# Mutating a minibinder against an Lrp/AsnC ligand binding domain

The target is an Lrp/AsnC ligand binding domain-containing protein from the Rhizobium/Agrobacterium group.

Target sequence: MKPIFVQLQCAPGKTYEVADAIYKAEIVSELYSTSGEYDLLMKVYLTEDEDVGKFVNEKIASIPGISRSLTTMTFTAF

Starting minibinder sequence: DDDEAAFLAELREEIRENAEEMARMAEDVENPDFIFDVSFIVRHNDIVYEGLADSFPGGEPSEEAGERLAEAADEVIERIANQ

Modelled complex:
Amino acid sequence: MKPIFVQLQCAPGKTYEVADAIYKAEIVSELYSTSGEYDLLMKVYLTEDEDVGKFVNEKIASIPGISRSLTTMTFTAF
Amino acid sequence: DDDEAAFLAELREEIRENAEEMARMAEDVENPDFIFDVSFIVRHNDIVYEGLADSFPGGEPSEEAGERLAEAADEVIERIANQ
Repeated sequence: MKPIFVQLQCAPGKTYEVADAIYKAEIVSELYSTSGEYDLLMKVYLTEDEDVGKFVNEKIASIPGISRSLTTMTFTAF
Repeated sequence: DDDEAAFLAELREEIRENAEEMARMAEDVENPDFIFDVSFIVRHNDIVYEGLADSFPGGEPSEEAGERLAEAADEVIERIANQ
């Protein structure tokens, strides 16, 4: 099981509402507010049965107030 | 350097499988104002490599998205191989 990271750009004034929805859905291991181009950073562990695209479609894209996402896939730790 | 070639081949396959899945799912997102970006980060011999395929609107045909993601994956692999 590998982590993925998702960064979210939220519509103006929507960052807390989006963060609250993410907390209530219980879908992330860690959630941070960030500065710069994106507003939130998520660390997510997916199971063998979960697809990255399905996760984004079902859990993230459905949340009102998100305008852009960056999914970062990681490979090898060495 | 046969071990290096095997590592790169496995890495290439893993990156491409994930990229194809993301491309298929971008097509299923109904909101065209939702923009997907996908990056790949690989650490190899203490060097960090990053590939980026960006600006997929929701609903983009998966074939086009898949080609851009595959291109980004190939660029990362080529950079690692040429180190």

All structures and binding effects described here, however plausible, are computed predictions rather than measurements.

## Helix 1 and strand 1

The first trial, D28E, leaves predicted affinity about the same. Binder Asp28, in helix 1, only grazes target Asn57, and the longer glutamate does no more. The starting design remains the parent, the best design so far and the base for the next mutation.

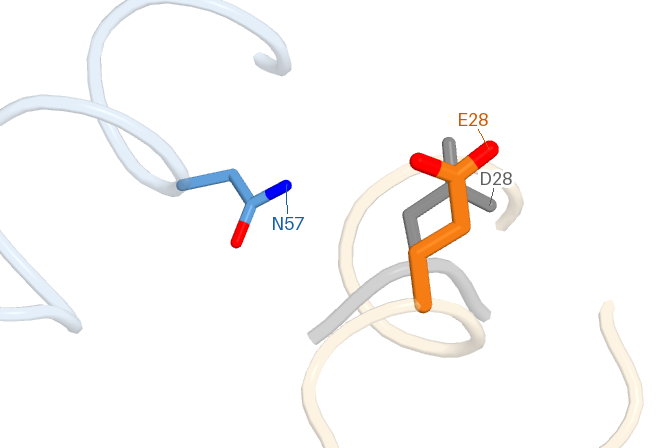
D28E near target Asn57, with the old side chain in gray, the new one in orange and the target in blue. Each close-up shows one of several predicted models, with close polar atoms joined by dashes; a bond that most other predictions lack is treated as absent in the text.

With F36N, predicted affinity is lower. Binder Phe36, in strand 1, rests against target Val56. The variant cannot be placed reliably on the target, so its contacts are unknown, but a polar side chain is probably a poor substitute for a ring on this nonpolar spot.

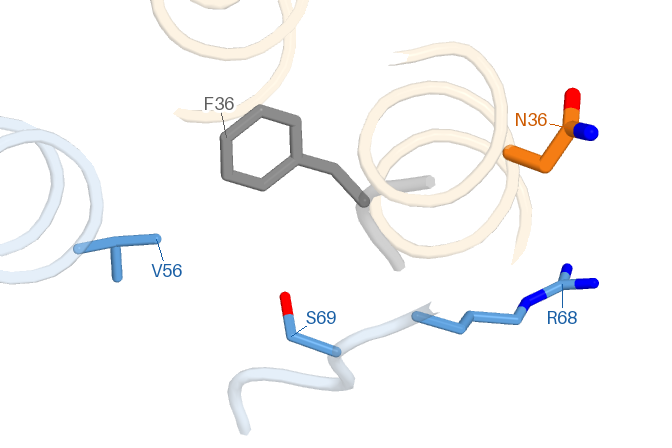
F36N laid onto the parent's pose, with target Val56, Arg68 and Ser69.

V42Y also lowers predicted affinity. Further along the strand, binder Val42 packs against target Phe75. The tyrosine variant's position on the target is uncertain; the site may need a closer match to valine's size and shape. Val42 stays.

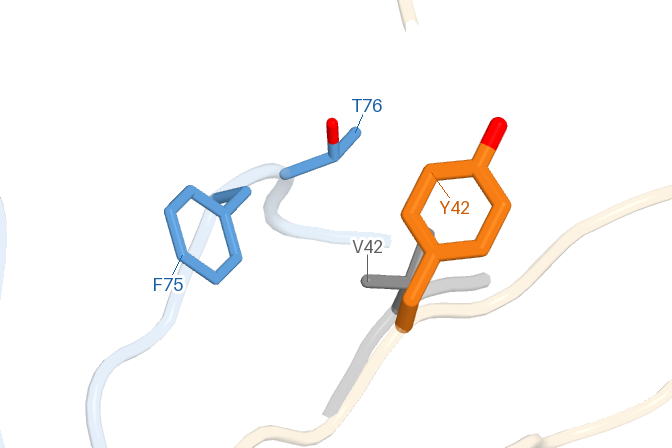
V42Y with target Phe75 and Thr76.

## The loop before strand 1

Predicted affinity is higher with F34Q. The ring of binder Phe34 lies against target Ile60, Ala61, Ile66 and Ser69. Glutamine gives up much of that packing, but still touches Ala61 and hydrogen-bonds to its backbone. Nearby, binder Met22 gains contact with target Thr71, and binder Phe36 shifts from target Val56 to Ala61. The benefit may come from the hydrogen bond, the repacking or both. This variant becomes the parent.

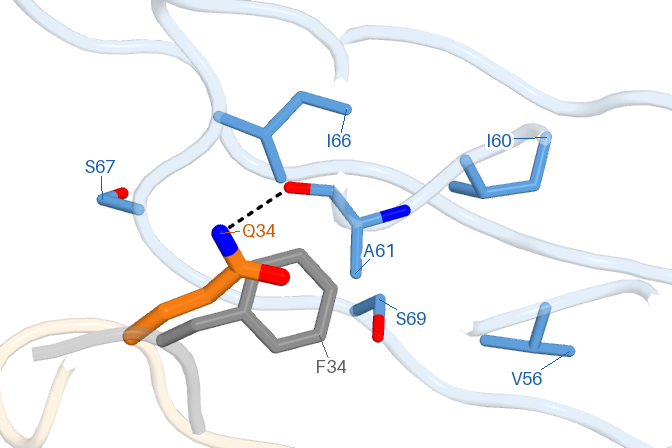
F34Q with target Val56, Ile60, Ala61, Ile66, Ser67 and Ser69.

Next door, D33N gives lower predicted affinity and is dropped. Binder Asp33 hardly reaches target Ser67, and the variant yields no dependable model of the complex, so the contacts do not explain the result.

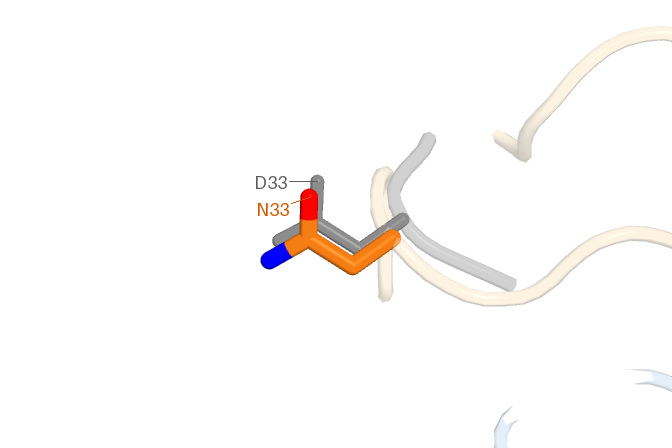
D33N, with no target residue close enough to be drawn.

## Around target Phe75

V42A makes predicted affinity much lower. Alanine lacks the branches with which binder Val42 meets target Phe75, and the variant's binding mode is unresolved. Since both a larger and a smaller residue do worse, the position seems to call for a snug fit.

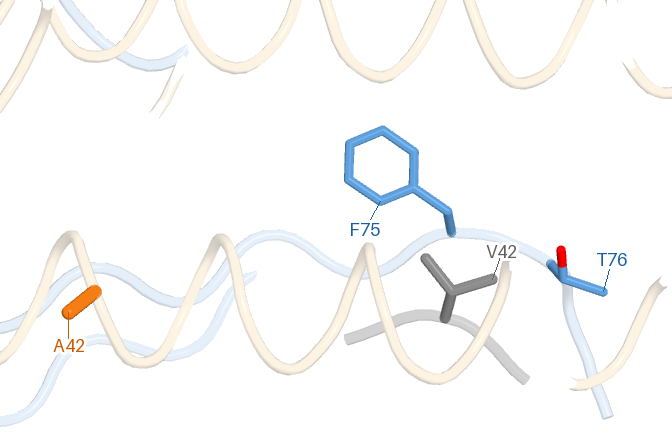
V42A laid onto the parent's pose, with target Phe75 and Thr76.

For L11W, predicted affinity is lower. Binder Leu11 packs on the same target Phe75 from helix 1. Tryptophan is hydrophobic too, but its broad, rigid rings may not fit the space. With no trustworthy placement of the variant, that remains a guess.

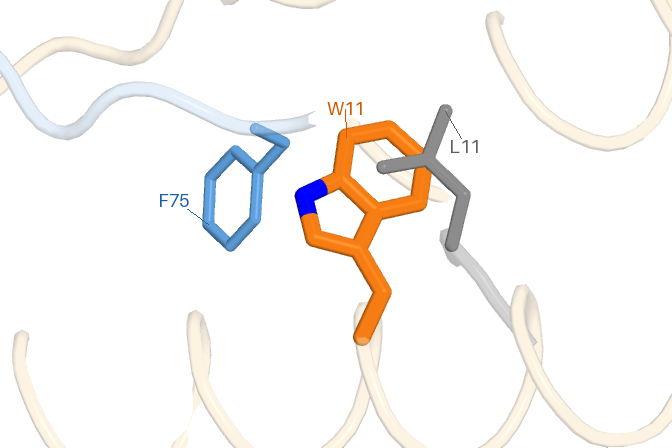
L11W with target Phe75.

I15V likewise comes out lower in predicted affinity. Binder Ile15, one helical turn on, also touches target Phe75. Valine is a carbon shorter and might loosen the packing, though here again the complex is too uncertain to tell. None of these mutations around Phe75 is kept.

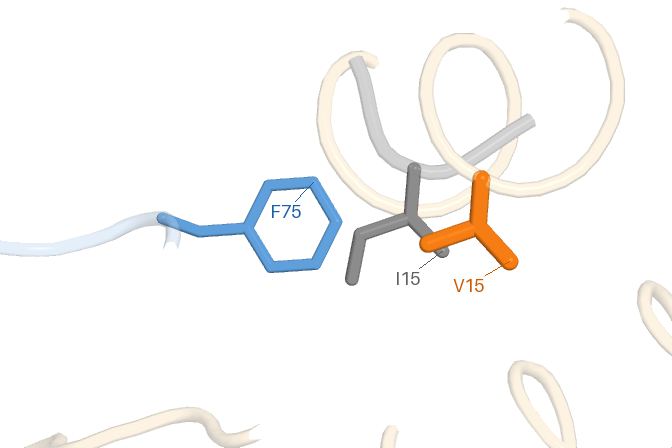
I15V with target Phe75.

With N18K, predicted affinity is much higher. In the parent, binder Asn18 hydrogen-bonds to target Lys2 and packs on Met73. Lysine trades that bond for one to the backbone of target Glu50, and packs on Phe75 as well as Met73. Binder Glu21 also comes to rest against target Val52. Lysine probably suits the site because its hydrocarbon stem can cover nonpolar surface while its charged tip reaches an acidic loop. The parent now carries N18K/F34Q.

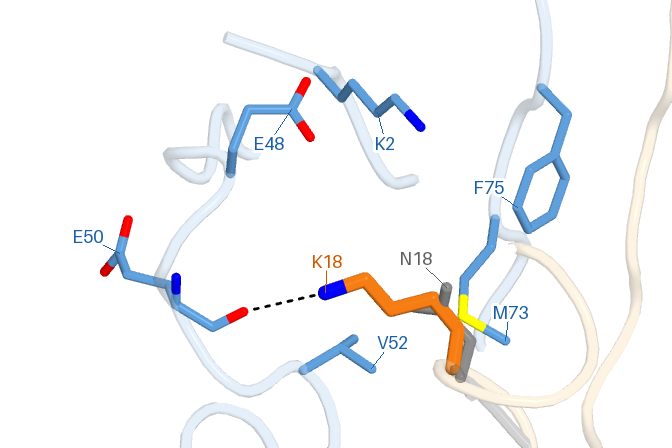
N18K with target Lys2, Glu48, Glu50, Val52, Met73 and Phe75.

E14R lowers predicted affinity. Binder Glu14 forms a salt bridge with target Lys2 and packs on Phe75. Arginine keeps the packing but loses the bridge, putting a positive charge near another, which is the likely cost. Elsewhere, binder Lys18 gains a hydrogen bond to the backbone of target Glu48, and the backbone of binder Arg43 loses one to target Thr76. Glu14 is retained.

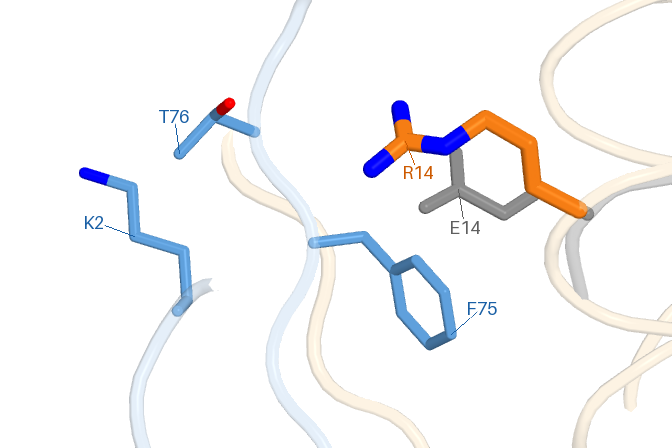
E14R with target Lys2, Phe75 and Thr76.

## Where helix 1 meets the loop

Made on the N18K/F34Q parent, D33N leaves predicted affinity essentially unchanged. Asparagine, like aspartate, only skims target Ser67. Far from the mutation, binder Phe7 and Arg43 pick up contacts with target Ala77, while Arg43 loses those with Thr76 and Phe78. The earlier penalty does not recur, a reminder that a mutation's predicted effect can depend on the rest of the sequence. The parent stays as it is.

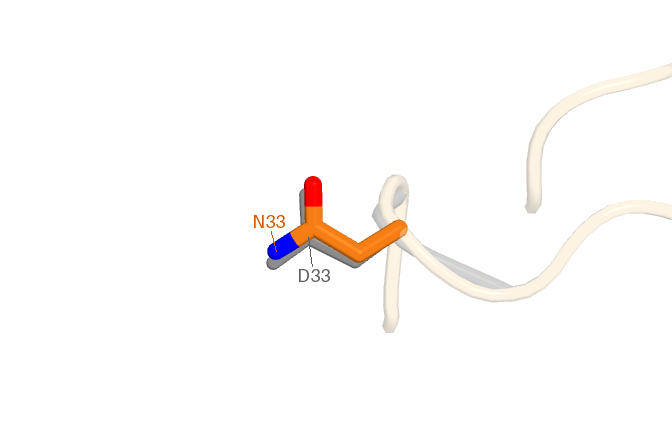
D33N on the N18K/F34Q parent, with no target residue near enough to show.

D28E, also repeated on this parent, again makes no real difference to predicted affinity. This time binder Glu28 hydrogen-bonds to target Asn57, which aspartate only brushes. Such a peripheral bond may be worth little because water can satisfy both partners. The mutation is not carried forward.

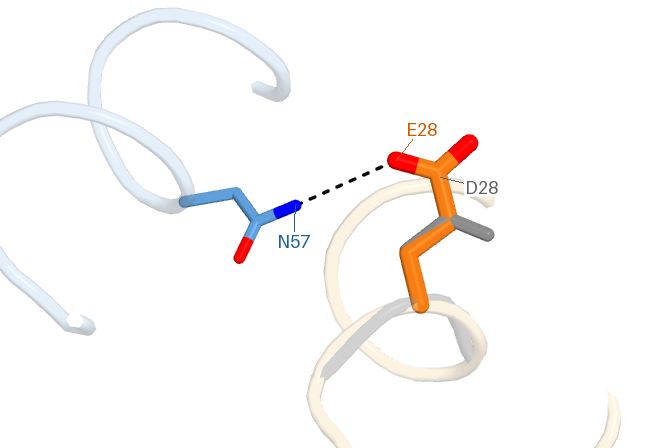
D28E on the N18K/F34Q parent, with target Asn57.

## The paired strands and their surroundings

Predicted affinity is much lower with I41E. Binder Ile41 packs on target Thr72 and Phe78, while its backbone pairs with Met73 and Phe75. Glutamate preserves the pairing and the Thr72 contact but loses Phe78. Binder Lys18 also loses its bond to target Glu50, and binder Ser39 now merely packs on Thr72 instead of hydrogen-bonding to it, although binder Phe36 regains target Val56. A charge in this largely nonpolar setting is probably costly, and Ile41 stays.

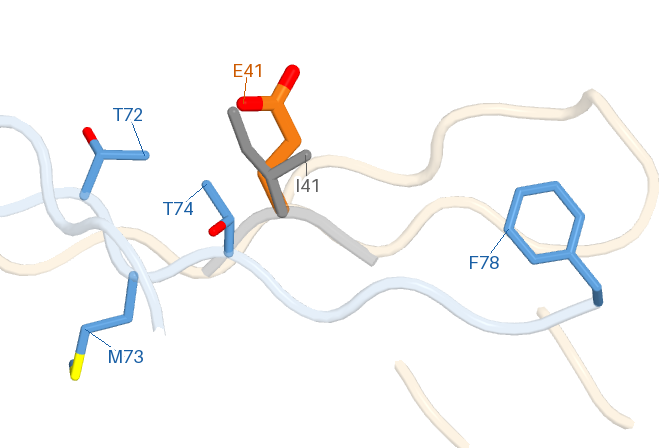
I41E with target Thr72, Met73, Thr74 and Phe78.

E14K gives lower predicted affinity. Like arginine, lysine still touches target Phe75 but cannot form a salt bridge with Lys2. Binder Val29 also loses target Asn57 and binder Arg43 its bond to Thr76, while Phe7 and Arg43 gain contacts with target Ala77. Both positive replacements fall short of glutamate, which suggests that the charge pairing matters. Glu14 again stays.

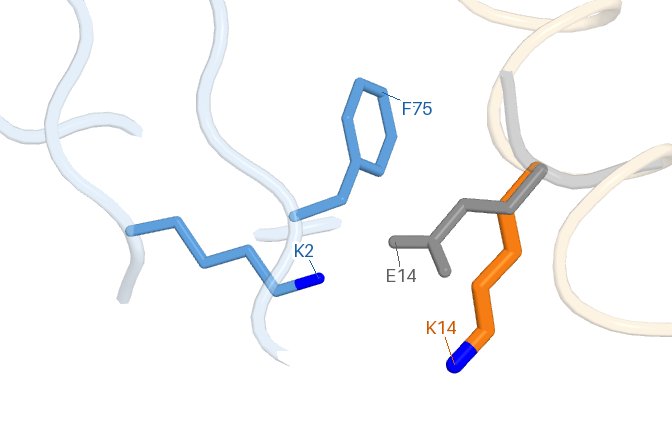
E14K with target Lys2 and Phe75.

With D37G, predicted affinity is far lower. The side chain of binder Asp37 forms a salt bridge with target Arg68, hydrogen-bonds to Tyr38 and packs on Leu70. Glycine loses all of these, keeping only the backbone bonds to Ser69 and Thr71, while binder Gln34 gains contact with target Ile66. Strand pairing apparently cannot make up for the missing side chain, and glycine's flexibility may add to the cost. Asp37 is kept.

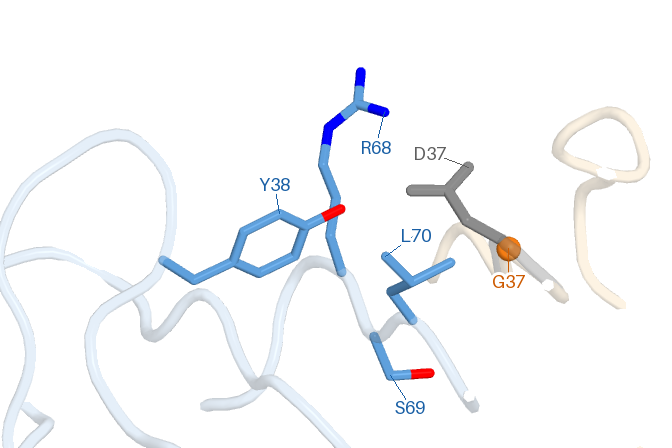
D37G with target Tyr38, Arg68, Ser69 and Leu70.

F36K is lower in predicted affinity than the parent. Binder Phe36 packs on target Ala61, whereas lysine hydrogen-bonds to Asn57. Helix 1 contacts rearrange too: binder Glu21 and Arg24 gain contacts with target Gly53, and Arg24 with Asp51. Meanwhile binder Lys18 loses its bond to target Glu50, Glu21 its packing on Val52, and Met22 its contact with Thr71. Together with F36N, this suggests that the position prefers a hydrophobic side chain.

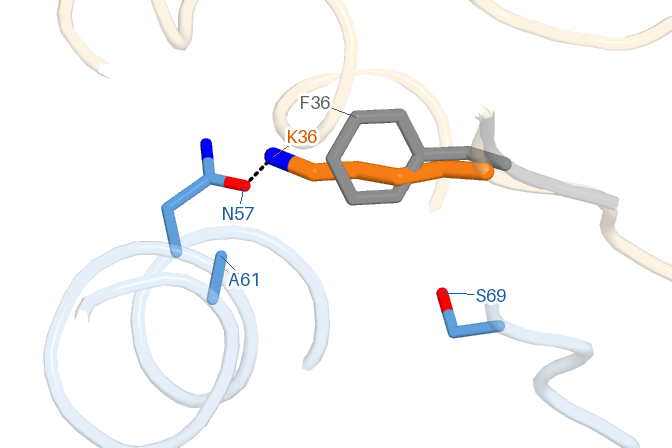
F36K with target Asn57, Ala61 and Ser69.

## The whole interface

The best design overall is N18K/F34Q. Its predicted affinity is much higher than that of the starting design, and its interface is modelled with confidence.

Final sequence: DDDEAAFLAELREEIREKAEEMARMAEDVENPDQIFDVSFIVRHNDIVYEGLADSFPGGEPSEEAGERLAEAADEVIERIANQ

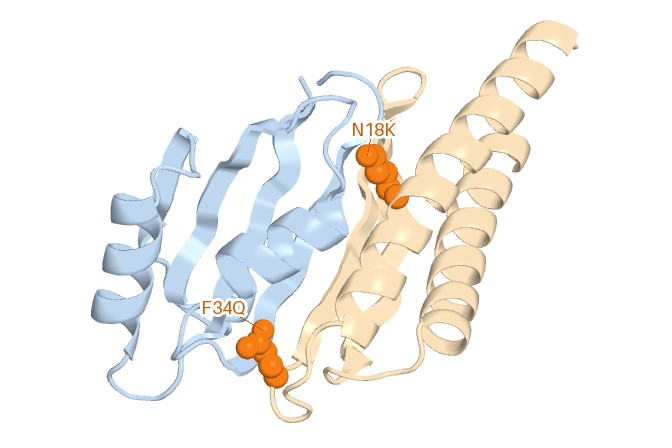
The final complex, with the target in pale blue, the binder in pale orange and the N18K/F34Q side chains as orange spheres.

The predictions favor a binder that pairs a strand with target residues Ser67 to Phe75 and lays a helix across Phe75, Met73 and Val52. Along the binder's strand, they favor aspartate at 37 for target Arg68 and Tyr38, and hydrophobic side chains at 36 and 41, here phenylalanine against Ala61 and isoleucine against Thr72 and Phe78. Around target Phe75, binder Leu11, Ile15 and Val42 outperform the larger or smaller replacements tried, though those variants' structures are uncertain.

The favored polar residues each have a specific partner: binder Glu14 pairs with target Lys2, Lys18 reaches past Met73 and Phe75 to the backbone of Glu50, and Gln34 bonds to the backbone of Ala61 and Ile66. The conservative swaps at binder positions 28 and 33 bring no predicted gain.

The predictions argue against a positive charge at binder position 14, polar or charged side chains at 36, an acid at 41, removing the side chain at 37, and resizing the hydrophobic residues that surround target Phe75.